# Reading a minibinder's interface with a CaiB/BaiF family protein

The surface covered by this binder was mostly loops, rich in tyrosine, histidine and serine, with a short stretch of helix at one end. It belonged to a CaiB/BaiF family protein from Myxococcota, and the sequence used may be just one domain. The binder was a helical miniprotein of 79 residues. All structures and binding outcomes here are computational predictions, not experimental measurements.

Target sequence: MTPSDFEKRFQELAKSHAQVTANAGCLACERCERCTDSTFLKDCKNVARSHYCTSSTDCTECSHTTASTGCVACSHCERCERCTQSAYLVRCVACSGCTYCFGCVGLSKKDFHILNEPYERQEWFAKVAELRRALRI

Starting binder: RLLELYEKFLSRLSPKQARRLRRLFRGAVDDDGVADKLRNDEDFVEALDELFMEYMGNASDEDFKIAHEFNMEILRLRR

Backbone model:
């Protein structure tokens, strides 16, 4: 068996397995239900066109999004709910078009906020590092 | 164009950080090649994100704007 033959047969097996789990168009996904067109998902449900997401539900067009629910077009978001078109959010709810926000609720087109209060960029990163240690997240 | 944003960001990095960035991309800075890596190469994505987070917290406002623009294009390709 040539290396090319081995790889071809291995990929056929992996493709067949993805079809059996009802996760259409997914690669390297573990313990997922009703996910489509995604890669590197772990413990996700009803997630589509997303990559590198873990423990997330009802998310679409996300990447590196963890422990989140109902997010759309988010990157590097964790513990978020119903956020859209956002990146680098932690523990946020109903934020849209936001970046670098921690513990924020209902904000639109804001950056560098903690608990809905604005911070200067370098102070934001320092404060978030402190909060992560204190909250163990 | 991703290449132009990449070269602009690269020019703002310290010698050590620039070496890290060049190693990650290894001359493949076209939209299709980078999008493929973003979706399929877990180590590439992790190393790139580490560099961004380290740089963005310590950069001047001007350097941050340059880095942010490149990072937003990367995130667009990742989605």
């Amino acid at each position: 068996m040539t290396p090319s033959d081995f790889e071809k047969r291995f990929q056929e097996l992996a493709k067949s397995h993805a079809q059996v789990t009802a996760n259409a168009g997914c690669l390297a996904c573990e313990r997922c239900e009703r996910c489509t067109d995604s890669t590197f998902l772990k413990d996700c449900k009803n997630v589509a066109r997303s990559h590198y997401c873990t423990s997330s539900t009802d998310c679409t067009e996300c990447s590196h999004t963890t422990a989140s629910t109902g997010c759309v077009a988010c990157s590097h978001c964790e513990r978020c709910e119903r956020c859209t078109q956002s990146a680098y959010l932690v523990r946020c709810v109903a934020c849209s078009g936001c970046t670098y926000c921690f513990g924020c609720v209902g904000l639109s087109k804001k950056d560098f906020h903690i608990l809905n209060e604005p911070y200067e960029r370098q102070e934001w990163f320092a404060k978030v590092a402190e909060l992560r240690r204190a909250l163990r997240i | 164009r991703l290449l132009e944003l990449y070269e602009k960001f690269l020019s703002r990095l310290s010698p050590k950080q620039a070496r890290r960035l060049r190693r990650l991309f290894r001359g493949a800075v076209d939209d299709d090649g980078v999008a493929d890596k973003l979706r399929n190469d877990e180590d590439f994505v992790e190393a790139l994100d580490e560099l961004f987070m380290e740089y963005m917290g310590n950069a001047s406002d001007e350097d941050f704007k340059i880095a942010h623009e490149f990072n937003m294009e990367i995130l667009r390709l990742r989605r």

Each mutant was made from, and compared with, the best design up to that point, called the parent.

## S60->N

The binder's S60, in the loop before helix 5, only grazed the target's R121. With asparagine there, the design ranked worse. The model could no longer place the binder reliably, perhaps because the loop needed a small residue.

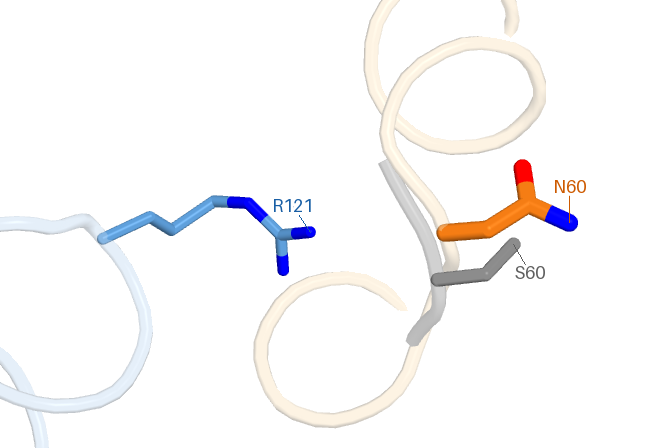
S60->N near the target's R121, with the old side chain in gray, the new one in orange and target residues in blue. Only one of the repeated predictions is pictured each time, with dashes for its possible hydrogen bonds; the text goes by what most predictions agree on, which may be fewer bonds.

## K37->R

K37, in the binder's helix 3, had no lasting contact with the target. Arginine left the ranking essentially unchanged, and the parent stayed. R37 just brushed the target's Y52, and although a couple of contacts appeared elsewhere, this position seemed to matter little.

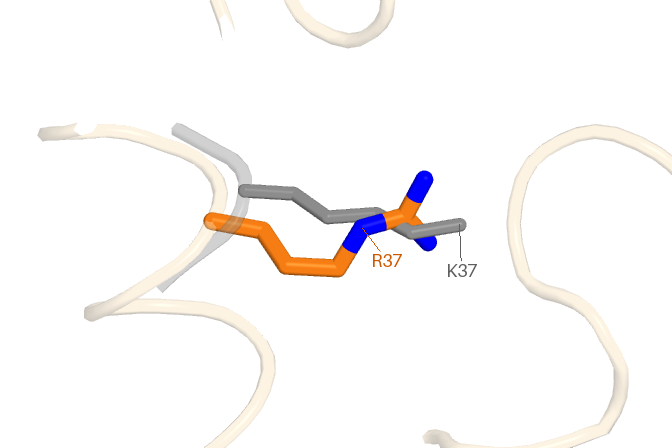
K37->R, with no target residue close enough to draw.

## S60->D

Aspartate put a negative charge in place of the binder's S60, which lightly touched the target's R121. The modelled interaction got weaker, and the binding mode became uncertain. An acid near arginine sounds attractive, but aspartate and asparagine share a shape that may have fitted this loop poorly.

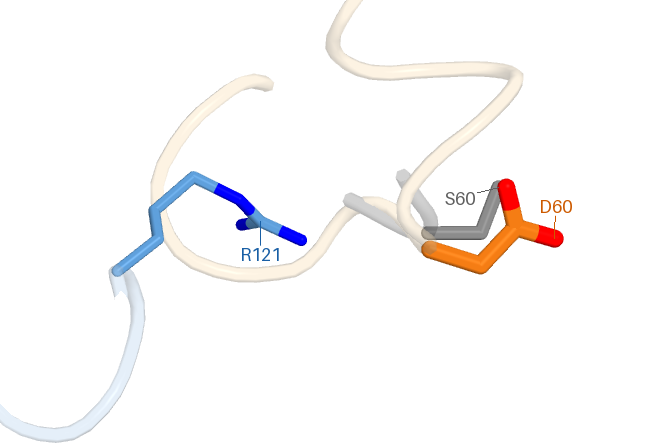
S60->D near the target's R121.

## F64->N

The binder's F64, in helix 5, rested against the target's Y100, F112 and R121. Asparagine was predicted to weaken binding. No dependable placement emerged, probably because a small amide could not replace a ring among aromatic side chains and the flat face of an arginine.

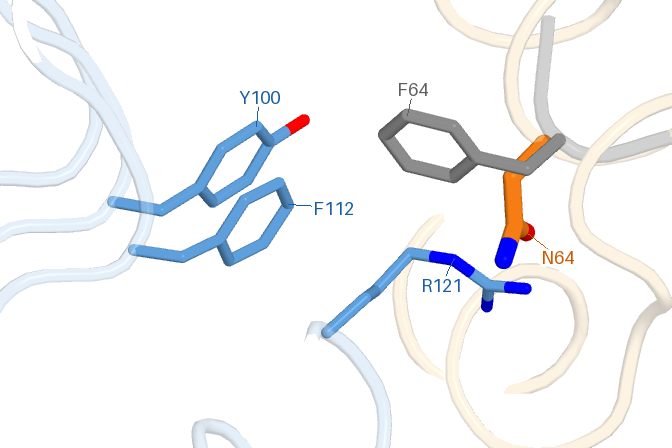
F64->N laid onto the parent's pose, with the target's Y100, F112 and R121.

## M56->H

M56, in a binder loop, hydrogen-bonded to the target's R121 through the backbone. The histidine mutant ranked far better and became the parent.

H56 kept that bond and added side-chain contact with the target's Y88 and F125. Elsewhere, the binder's L75 reached the target's Y88, and the binder's R78 met the target's H64. A compact, flat ring probably suited this aromatic patch better than flexible methionine.

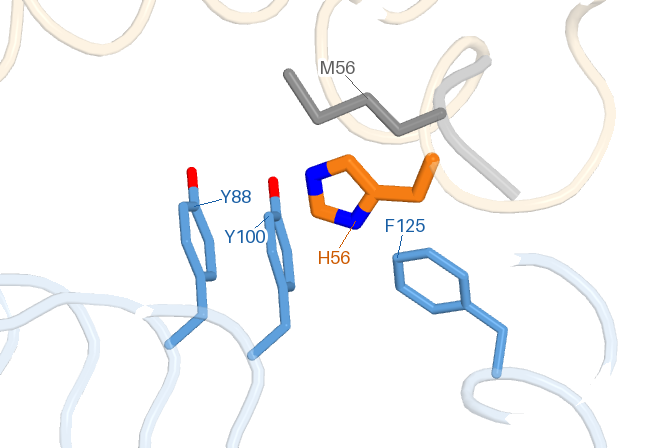
M56->H with the target's Y88, Y100 and F125.

## H68->K

H68, in the binder's helix 5, made only glancing contact with the target's Y100. Changing it to lysine gave a design that ranked worse.

Yet K68 lay against the target's T99 and Y100, hydrogen-bonded to T99 and formed a salt bridge with D111. The binder's M72 also gained contact with the target's Y88, while H56 lost it. Stripping water from the charged groups may have cost more than pairing them returned.

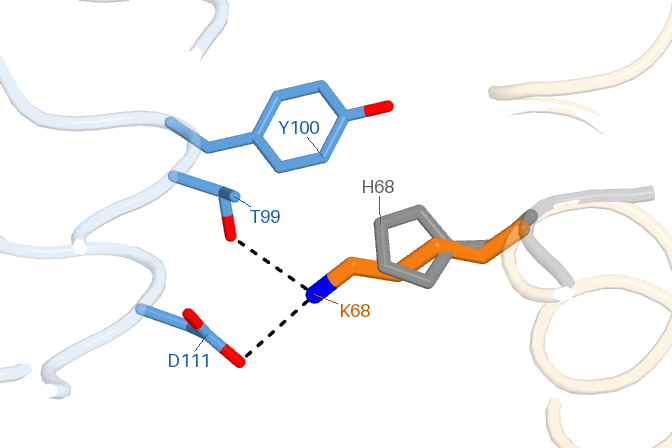
H68->K with the target's T99, Y100 and D111.

## F64->Y

Tyrosine added a hydroxyl to the binder ring seated against the target's Y100, F112 and R121. Predicted binding weakened, so phenylalanine stayed. Y64 touched the same residues, leaving no obvious explanation in the contacts.

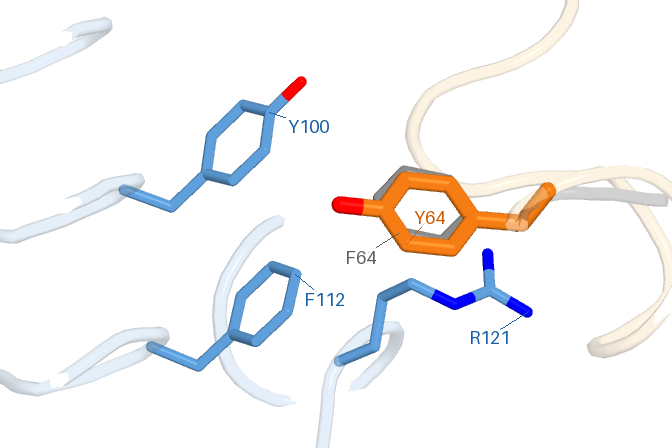
F64->Y with the target's Y100, F112 and R121.

## H68->R

The binder's H68, skimming the target's Y100, was next changed to arginine. This mutant ranked worse. Like lysine, R68 made a hydrogen bond to the target's T99 and a salt bridge with D111. Neither long, positive side chain turned extra contacts into a benefit.

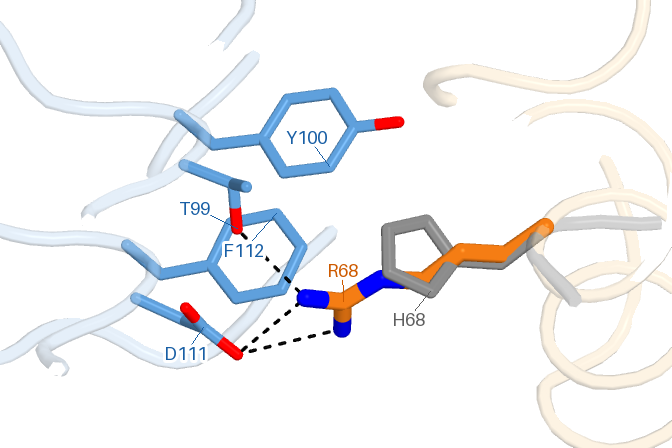
H68->R with the target's T99, Y100, D111 and F112.

## V45->I and R79->V

The binder's V45, in helix 4, leaned on the target's Y52. The binder's terminal R79 touched the target's E61 and A73, with hydrogen bonds to S75 and the A73 backbone. With both mutated, the modelled interaction got much weaker.

I45 added contact with the target's H64, but V79 kept only E61. The binder's L38 lost its backbone bond to the target's Y52, though E42 gained one, and its H56 and L75 both left the target's Y88. Losing arginine's hydrogen bonds was a plausible cause, but neither mutation was tested alone.

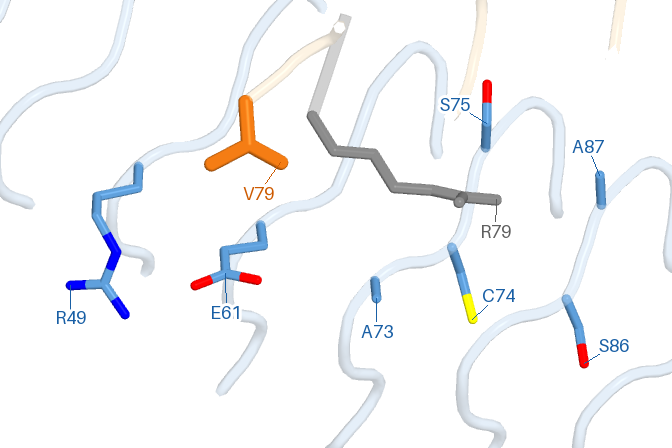
R79->V with the target's R49, E61, A73, C74, S75, S86 and A87.

## D61->E and L75->M

In the binder's helix 5, D61 formed a salt bridge with the target's R121 while sitting near the like-charged E120. The binder's L75 nestled against the target's S75, H76 and Y88. Together, the mutations were predicted to weaken binding.

The new glutamate kept the bridge, and methionine added the target's A87. However, the binder's R78 lost its packing with the target's H64 and its bond to H76, and the binder's R79 lost its bond to the target's S75. The longer side chains may have unsettled the helix end, though their effects could not be separated.

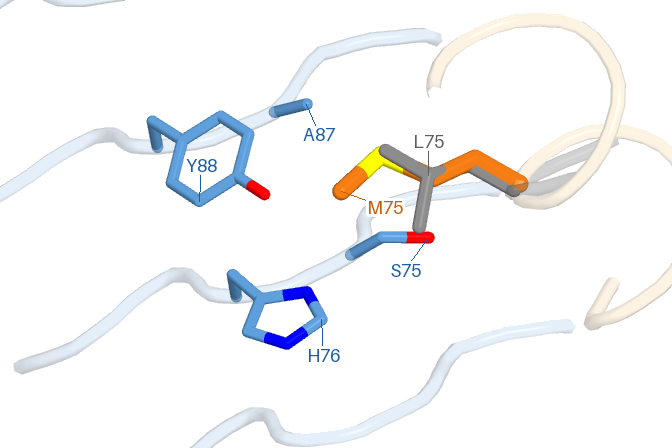
L75->M with the target's S75, H76, A87 and Y88.

## R39->N and S60->N

R39, in the binder's helix 3, lay against the target's H51 and made a backbone hydrogen bond to T39. The binder's S60 grazed the target's R121. The double mutant ranked far worse, with no trustworthy docked arrangement. S60->N alone had already hurt the starting design, so the share due to R39->N was unclear.

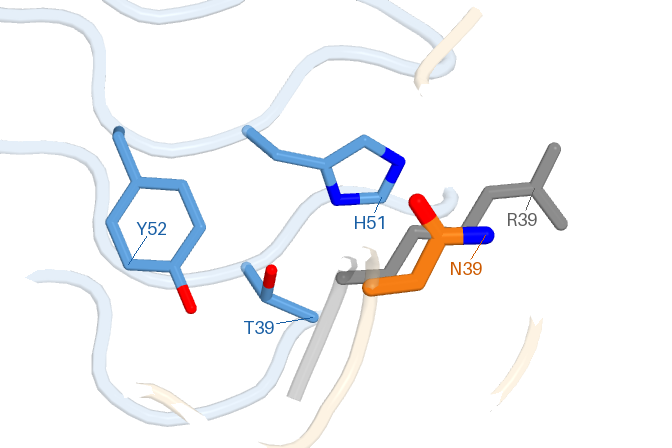
R39->N with the target's T39, H51 and Y52.

## F64->V

Valine replaced the binder ring that met the target's Y100, F112 and R121. A large drop in predicted binding followed, and the model settled on no convincing placement. Hydrophobicity alone was apparently insufficient: the site seemed to need an aromatic ring's reach and flat face.

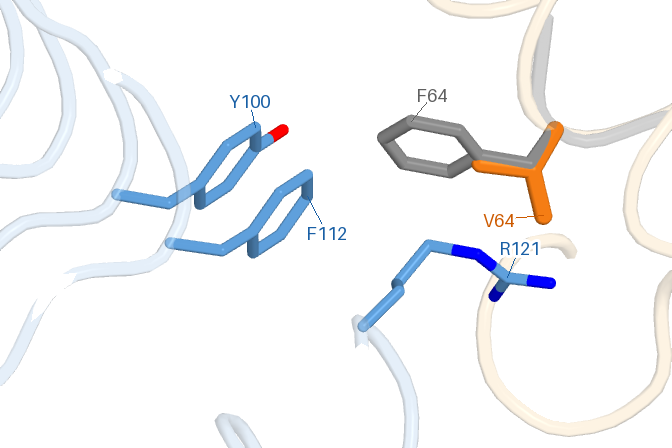
F64->V laid onto the parent's pose, with the target's Y100, F112 and R121.

## R78->E

Near the end of helix 5, the binder's R78 touched the target's S63 and H64 and hydrogen-bonded to H64 and H76. Reversing its charge was predicted to strengthen binding, and this mutant became the parent.

E78 gave up the target's H76 but hydrogen-bonded to both S63 and H64 and reached Y52. The binder's M72 replaced L75 against the target's Y88, and R79 lost its bond to the target's A73. A carboxylate likely suited the serine and histidine, both of which can donate hydrogen bonds.

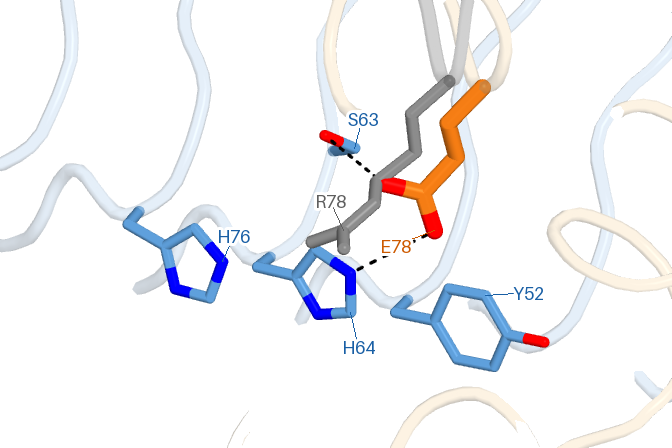
R78->E with the target's Y52, S63, H64 and H76.

## N40->M and F64->Y

N40, in the binder's helix 3, had faint contact with the target's L27, T39, F40 and Y52. The binder's F64 still sat against the target's Y100, F112 and R121. The pair ranked better, and both mutations were carried forward.

M40 remained peripheral, and Y64 kept the same partners. The gains lay elsewhere: the binder's G57 made backbone hydrogen bonds to the target's R121 and Q122, and its M72 reached the target's A87. F64->Y alone had ranked worse on an earlier parent, but N40->M was never isolated, so neither could take the credit.

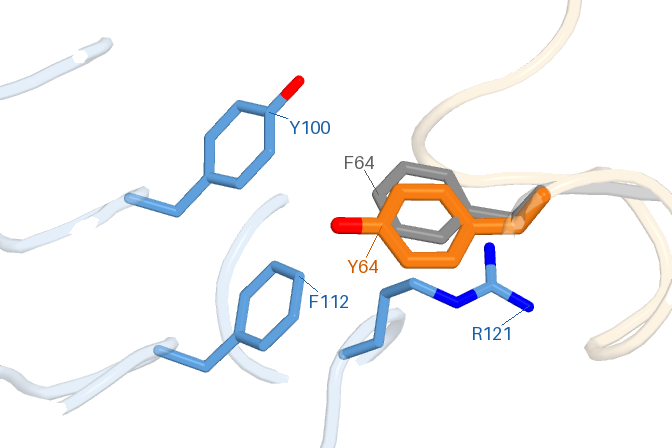
F64->Y, made alongside N40->M, with the target's Y100, F112 and R121.

## E78->D

The binder's E78 touched the target's Y52 and S63 and hydrogen-bonded to S63 and H64. Shortening it by one carbon made the modelled interaction much weaker. D78 held only the target's S63, and new contacts from the binder's M40 and R79 did not compensate. Reach appeared to matter as well as charge.

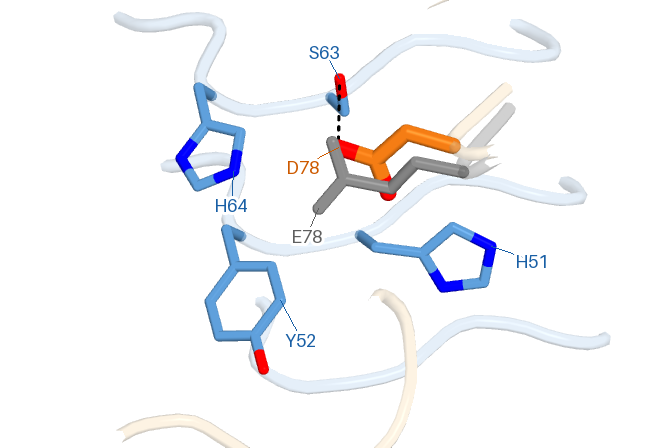
E78->D with the target's H51, Y52, S63 and H64.

## E78->R

Arginine returned in place of the binder's E78, which spanned the target's Y52, S63 and H64. The mutant ranked worse, so glutamate stayed. R78 bonded to the target's H64 and H76 instead of S63 and H64. The binder's R79 gained backbone bonds, but its M72 lost the target's A87 and Y88. This again suggested a preference for a long acid.

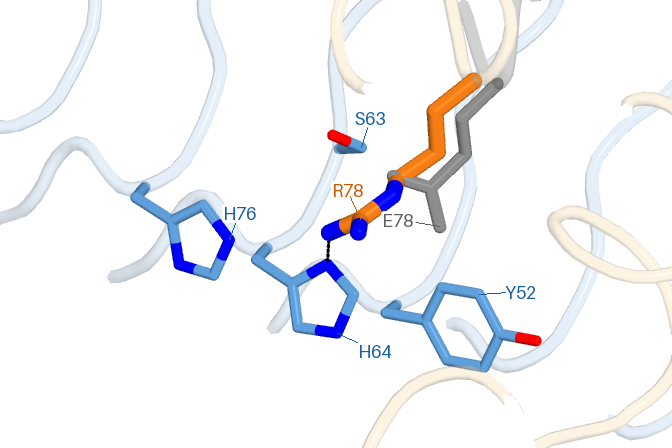
E78->R with the target's Y52, S63, H64 and H76.

## What this target wants from a binder

The best design carried N40->M, M56->H, F64->Y and R78->E. It ranked far better than the start, with a confidently predicted interface.

Final binder: RLLELYEKFLSRLSPKQARRLRRLFRGAVDDDGVADKLRMDEDFVEALDELFMEYHGNASDEDYKIAHEFNMEILRLER

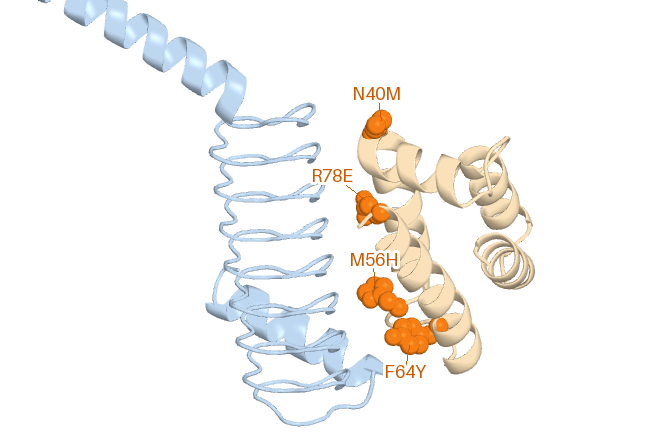
The final complex, with the target in pale blue, the binder in pale orange and mutated side chains as orange spheres.

The predictions favored histidine at binder position 56, beside the target's F125, and an aromatic ring at binder position 64, against the target's Y100, F112 and R121. Tyrosine came out ahead there only in company with M40. At binder position 78 they favored glutamate, long enough to bond to both the target's S63 and H64.

Around these, the binder's 56–59 loop backbone and D61 held the target's R121, while its N71, M72 and L75 gathered around the target's Y88. The binder's L38, E42 and V45 met the target's Y52, its R39 met T39 and H51, and its R79 bonded to the target's S75. These supporting positions were not tested singly.

On the binder, the predictions argued against asparagine or aspartate at 60, small non-aromatic residues at 64, lysine or arginine at 68, and aspartate or arginine at 78. An added salt bridge was no guarantee of a better ranking.